Designing a minibinder against an HNH nuclease domain-containing protein

The binder covers a surface made of an exposed strand, a largely hydrophobic helical patch and neighbouring loops rich in arginine and histidine. That surface belongs to an HNH nuclease domain-containing protein from Sphingomonadales, and the sequence here may be just one domain of it.

Target sequence: MAGGDPPGPPRCRWSGAAPAEAGYQRHHLIPVALLQRPQMAAMFADLCGEGFVLHRFDLNGLVLPGNERLAWQSGHALHRGPHQAYSDVVAARVEQIRAWHAGAGAADPPAARRVAAMRLRLLQDTLRRALTDRHGAAFWLNRRDPMRLFADRPYLDAAIERLFGE

Starting binder, 80 residues: GYRPVFKKLYGKTLDAAVESVINLYPDEEVEKGEITYIPPNHEDDVALLYAELKNGDMVVAFVLLQDDGTYRANINIFKK

Predicted starting complex, target first:
């Protein structure tokens, strides 16, 4: 096309996600699959008004090493394959926030939205720090044992418990 | 606030299922959209699509491989 002709239809606004650096994989701090649960979807829909969205990788994402060499070099958690135990632990903490938000929302919906969003952001920050602790041993997200998942990072359990302990 | 709406779409191939989600929304309605292909795992998800629409709605779709070798897109639409 030498450039005299009018352009075709508007271009597709869909693009592929930016690729992770070689040897690294994209990881969502809070599992986006939670949106498939109706009660979770209801809370997150309410929180969109507070600017909280799970699907934005810059807000809910982390790039983690996909092999042991890179995990040791970076000090970051190893992301290799499924991580159901991690996802279950995080989902349980999100469910605590969801239950609180549902209960508190009857009395003061704006406050419930603000507090739930703040607690979810604190959870994300806690998880981000735990997964990127430079001096931690290689931490395998794909382990099946939730207690082993946090055995190398006991401060993560304590920090998460503090978020919900009030 | 937003309310969730759920839809399902299907395709014989991964690309067909992904395209069926994209085709729900004319380009002029989409502010931006992103497609992430996911390596196989225990959760059976093979693609994640999300979009922010110009009307303020948000769309998150999970494409998964079914037992019969076809693909299903589970779509969560947050409508304003």
């Amino acid at each position: 096309m030498a450039g005299g002709d009018p352009p075709g239809p508007p271009r597709c606004r869909w693009s592929g996600a930016a690729p992770a650096e070689a040897g690294y994989q994209r990881h969502h701090l809070i599992p986006v699959a939670l949106l498939q649960r109706p009660q979770m979807a209801a809370m997150f829909a309410d929180l969109c008004g507070e600017g909280f969205v799970l699907h934005r990788f810059d807000l809910n994402g982390l790039v983690l090493p996909g092999n042991e060499r890179l995990a040791w070099q970076s000090g970051h958690a190893l992301h290799r394959g499924p991580h159901q135990a991690y996802s279950d632990v995080v989902a349980a903490r999100v469910e605590q926030i969801r239950a609180w938000h549902a209960g508190a929302g009857a009395a003061d919906p704006p406050a419930a939205r603000r507090v739930a969003a703040m607690r979810l952001r604190l959870l994300q920050d806690t998880l981000r720090r735990a997964l990127t602790d430079r001096h931690g041993a290689a931490f395998w997200l794909n382990r099946r044992d939730p207690m082993r998942l946090f055995a190398d990072r006991p401060y993560l359990d304590a920090a998460i418990e503090r978020l919900f302990g009030e | 606030g937003y309310r969730p709406v759920f839809k399902k779409l299907y395709g014989k191939t991964l690309d067909a299922a992904v395209e069926s989600v994209i085709n729900l929304y004319p380009d002029e309605e989409v502010e931006k959209g992103e497609i992430t292909y996911i390596p196989p795992n225990h959760e059976d998800d093979v693609a994640l699509l999300y979009a922010e629409l110009k009307n303020g709605d948000m769309v998150v779709a999970f494409v998964l491989l079914q037992d019969d070798g076809t693909y299903r897109a589970n779509i969560n639409i947050f409508k304003k």

All structures and effects on binding described here are computed, and none is measured. In the starting model, the binder's second strand pairs with the target's backbone from Arg13 to Ala17, while its other strands lay side chains against the helical patch and the target's Trp14 and His55. Each mutant is made from the best design so far and compared with it.

1. Q: What happens when Ala51, in the binder's third strand, changes to Trp?

A: The mutant scores below the starting design, so Ala51 stays. Its methyl group rests against the target's Trp14, whereas with tryptophan no reliable placement of the binder is predicted. There is probably too little room for another large ring beside Trp14.

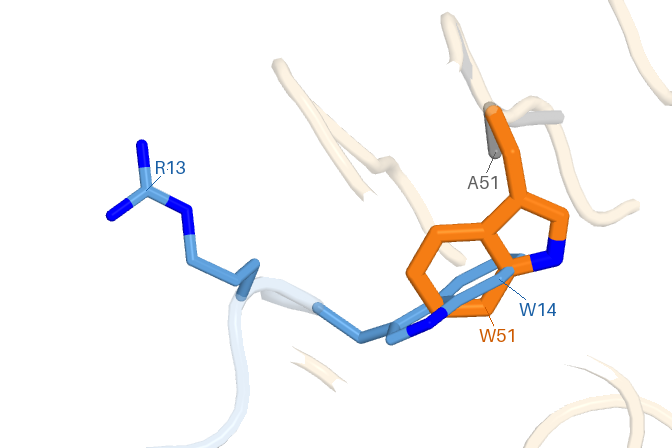
Ala51 to Trp, overlaid on the earlier design's pose, with the old side chain gray, the new one orange and the target's Arg13 and Trp14 blue. In every panel, a dashed line is a polar contact in that particular model; the description keeps to bonds found in a majority of the models.

2. Q: How does Val30 to Ile fare, in the loop before the binder's second strand?

A: It scores about level with the starting design and is not kept. Both residues lie against the target's Arg13 and hydrogen-bond to it through their backbone. The longer isoleucine also reaches the target's Trp14, but that contact brings no evident benefit.

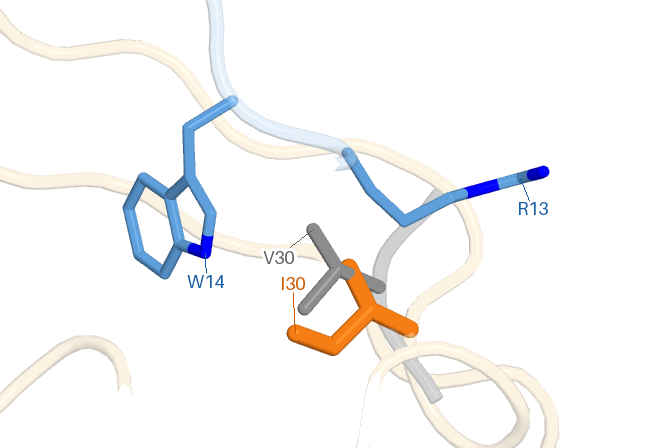
Val30 to Ile, beside the target's Arg13 and Trp14.

3. Q: What comes of Tyr50 to Thr, in the binder's third strand?

A: This mutant scores far above the starting design and becomes the best design so far. Threonine touches the target's His55 just as tyrosine does, and the binder's Ile22 gains a contact with the target's Arg11. The contacts alone hardly explain so large a gain. A small, branched residue well suited to strands may let the sheet settle where a bulky ring crowds it.

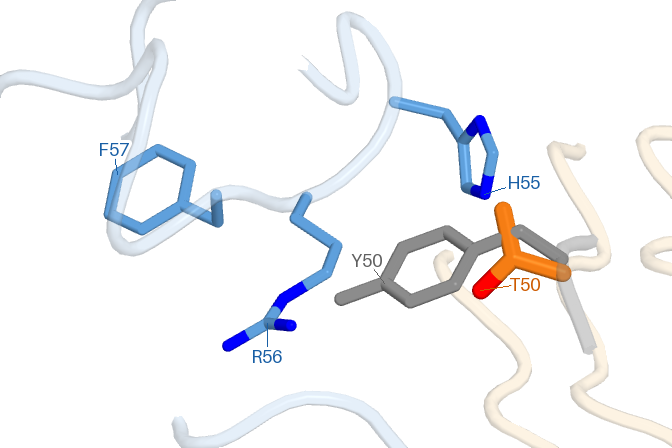
Tyr50 to Thr, with the target's His55, Arg56 and Phe57.

4. Q: With Thr50 in place, what does Ile35 to Val do in the binder's second strand?

A: The two designs score about the same, and Ile35 remains. Valine preserves the contact with the target's Trp14 and the backbone hydrogen bonds to its Ser15 and Ala17. Strand pairing runs through the main chain, which may be why losing a methyl group matters little.

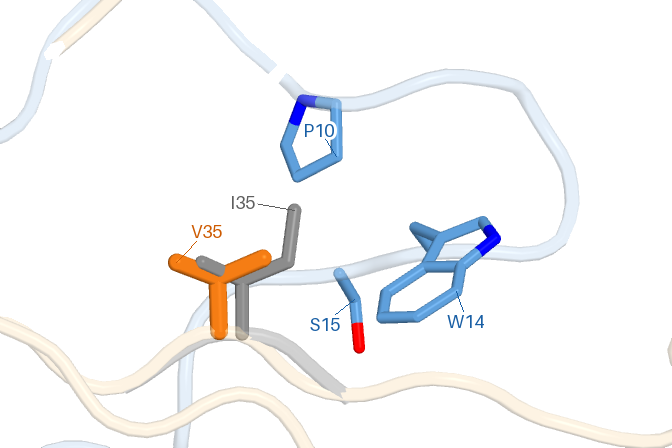
Ile35 to Val, near the target's Pro10, Trp14 and Ser15.

5. Q: Where does Lys54 to Tyr, in a binder loop, leave the design?

A: It scores on a par with the best design so far, so Lys54 stays. Lysine puts a positive charge near the target's positive Arg13, while tyrosine hydrogen-bonds to that arginine. Elsewhere the binder gains contacts with the target's Pro82 and Val53 and loses touch with Arg11. The exchange looks helpful, but water may already soften the repulsion at this loop.

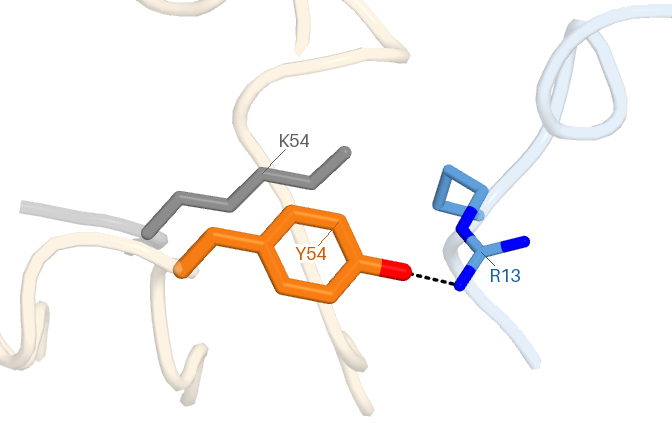
Lys54 to Tyr, next to the target's Arg13.

6. Q: What is the effect of Phe78 to Val, in the binder's fifth strand?

A: The mutant scores far below the best design so far and is dropped. The phenylalanine ring nestles among the target's Leu35, Ala45, Cys48 and His55, and with valine the modelled complex becomes uncertain. Valine is hydrophobic too, but is probably too short to fill this space.

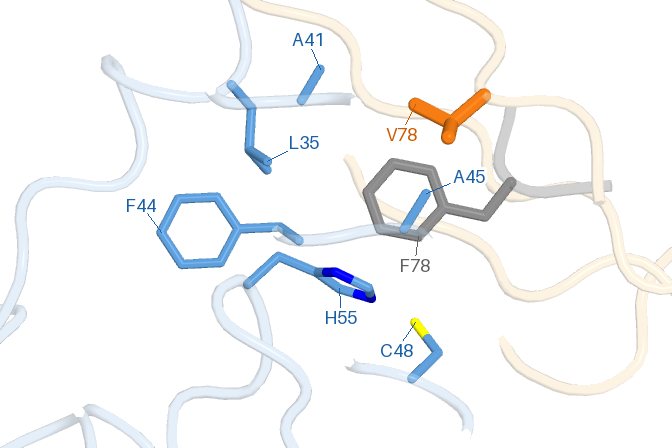
Phe78 to Val, among the target's Leu35, Ala41, Phe44, Ala45, Cys48 and His55.

7. Q: How does the design respond to Phe6 to Ala, in the binder's first strand?

A: It scores far below the best design so far, and Phe6 is retained. The ring covers the target's Pro38 and Ala41, whereas alanine makes no lasting contact. The binder's Phe62 also loses touch with the target's Leu35. New contacts from the binder's Asn76 to that leucine and from its Asn41 to the target's Pro82 apparently cannot replace the lost hydrophobic cover.

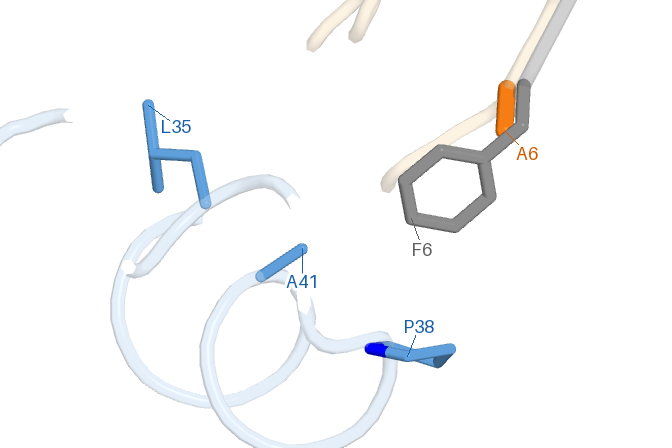
Phe6 to Ala, facing the target's Leu35, Pro38 and Ala41.

8. Q: And Phe6 to Ile, at the same position?

A: This substitution also scores far below the best design so far and is discarded. No dependable arrangement of the complex emerges, so isoleucine's contacts cannot be read. Together with alanine, it suggests that covering the target's Pro38 and Ala41 takes the reach or flat face of a ring as well as hydrophobicity.

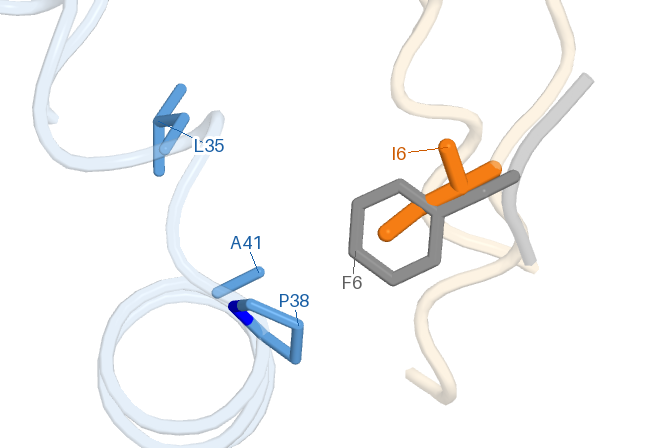
Phe6 to Ile, with the target's Leu35, Pro38 and Ala41.

9. Q: What follows from Met58 to Gln, in the binder's fourth strand?

A: The mutant scores about even with the best design so far, leaving Met58 in place. Methionine touches the target's Cys48 and His55. Glutamine gives up Cys48 but stays against His55 and hydrogen-bonds to it, so the polar gain may roughly offset the nonpolar loss.

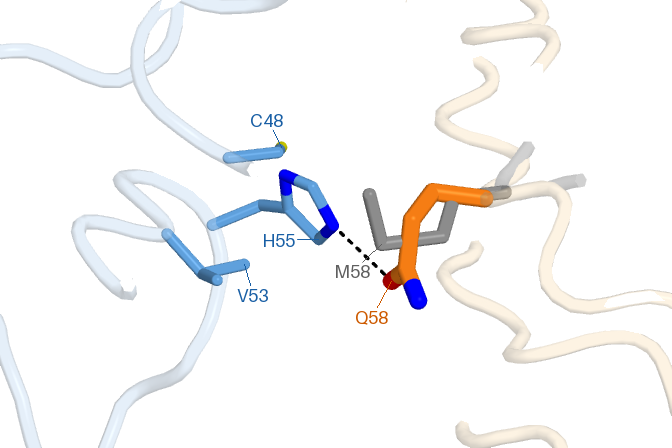
Met58 to Gln, near the target's Cys48, Val53 and His55.

10. Q: Back in the binder's third strand, how does Thr50 to Phe compare?

A: Phenylalanine scores below threonine, which stays. The ring keeps the contact with the target's His55 and adds its Val32, but the binder's Lys32 now sits near the like charge of the target's Arg56. Since both tyrosine and phenylalanine trail threonine, this position seems to prefer a compact side chain, even when a ring touches more of the target.

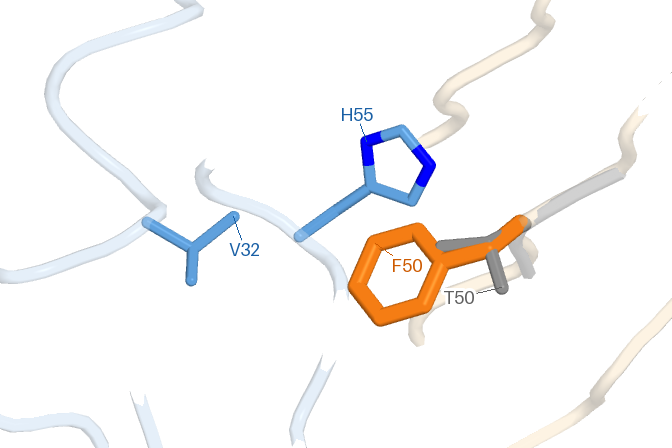
Thr50 to Phe, beside the target's Val32 and His55.

11. Q: What does Thr36 to Glu do in the binder's second strand?

A: The mutant scores above the best design so far and takes its place. Glutamate keeps threonine's contact with the target's Ala17 and extends to its Arg26, lying against it and forming a salt bridge. This pairing of opposite charges likely explains the gain, which comes even though the binder's Ile22 parts from the target's Arg11.

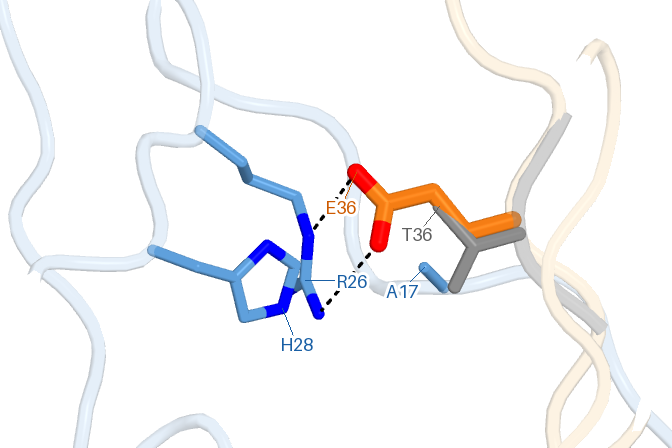
Thr36 to Glu, with the target's Ala17, Arg26 and His28.

12. Q: With Thr50 and Glu36 carried forward, what about Leu49 to Phe in the binder's third strand?

A: It scores below the best design so far, so Leu49 remains. Either residue contacts the target's Trp14, but in the mutant the binder's Glu34 loses its contact with the target's Ala17 and its salt bridge to Arg26. The larger ring may nudge the neighbouring strand out of position.

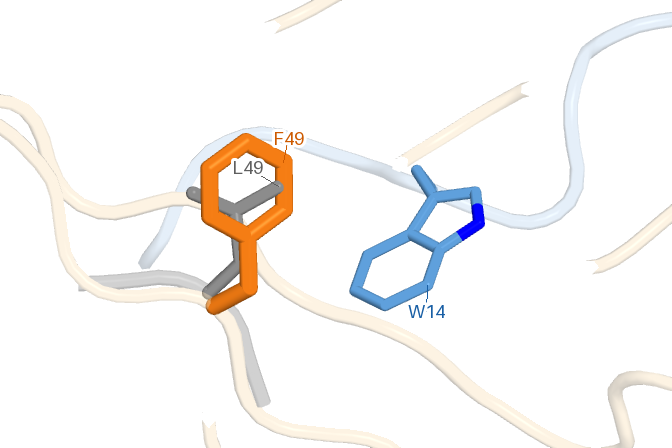
Leu49 to Phe, next to the target's Trp14.

13. Q: One residue earlier in that strand, what is the result of Leu48 to Val?

A: The mutant scores far below the best design so far and is set aside. Leucine only grazes the target's His28 and Val32, and valine has no persistent contact with the target. So small a change in contacts does not explain the drop, though leucine may help support the binder's own fold.

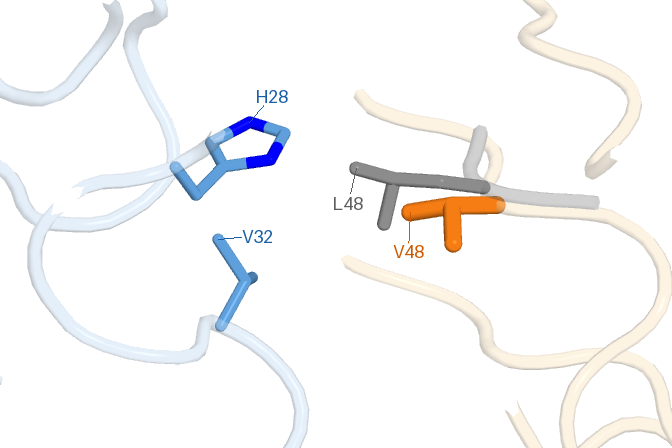
Leu48 to Val, near the target's His28 and Val32.

14. Q: How does Ile35 to Val fare now that its neighbour in the binder is Glu36?

A: Again it scores about level with the best design so far, and Ile35 stays. The contact with the target's Trp14 and the backbone bonds to its Ser15 and Ala17 all persist. Either branched residue seems adequate in both settings.

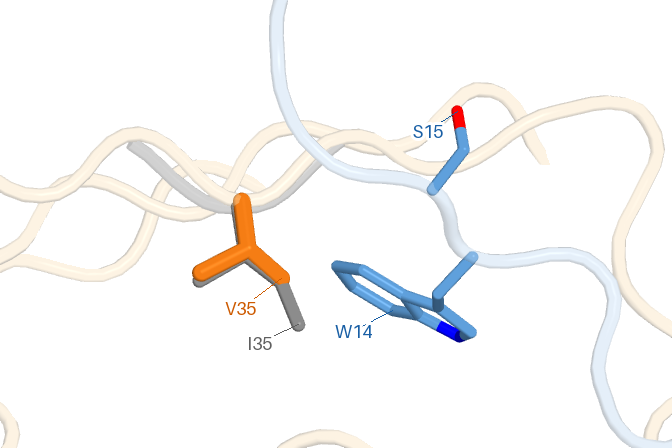
Ile35 to Val, beside the target's Trp14 and Ser15.

15. Q: What happens with Asp45 to Tyr, in the loop before the binder's third strand?

A: This mutant scores above the best design so far, and the substitution is kept. Aspartate hydrogen-bonds to the target's Gln36, while tyrosine gives up that bond and only brushes the target's Val32 and Ala33. The contacts offer no clear reason for the gain, although removing a charge from beside a nonpolar patch may help.

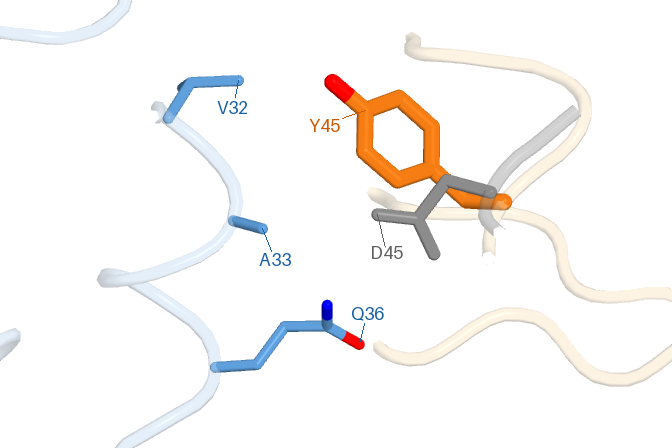
Asp45 to Tyr, with the target's Val32, Ala33 and Gln36.

The best design overall combines Tyr50 to Thr, Thr36 to Glu and Asp45 to Tyr. It scores far above the starting design, and its interface is predicted with confidence.

Final sequence: GYRPVFKKLYGKTLDAAVESVINLYPDEEVEKGEIEYIPPNHEDYVALLTAELKNGDMVVAFVLLQDDGTYRANINIFKK

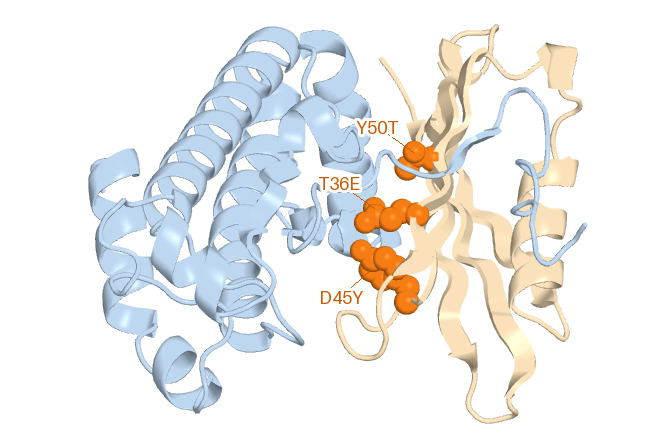
The whole final complex, with the target pale blue, the binder pale orange and the side chains that differ from the start as orange spheres.

The predictions favor a binder that covers this target's helical patch with aromatic rings: Phe6 over the target's Pro38 and Ala41, and Phe78 among its Leu35, Phe44, Ala45, Cys48 and His55. The binder's Val60 and Phe62 extend that cover, and its Asn74 and Asn76 add hydrogen bonds, though these positions are not varied here. Along the paired strand, the models favor Ile or Val at binder position 35 and a glutamate at 36 within reach of the target's Arg26.

Elsewhere on the binder, they favor modest side chains around the target's Trp14 and His55, namely Leu49, Thr50 and Ala51, along with leucine at 48 and tyrosine over aspartate at 45. Binder positions 30, 54 and 58 accept the alternatives tried without benefit. For predicted binding, the changes to avoid are replacing the rings at 6 and 78 with smaller side chains, shortening Leu48, and placing bulky aromatics at 49, 50 or 51.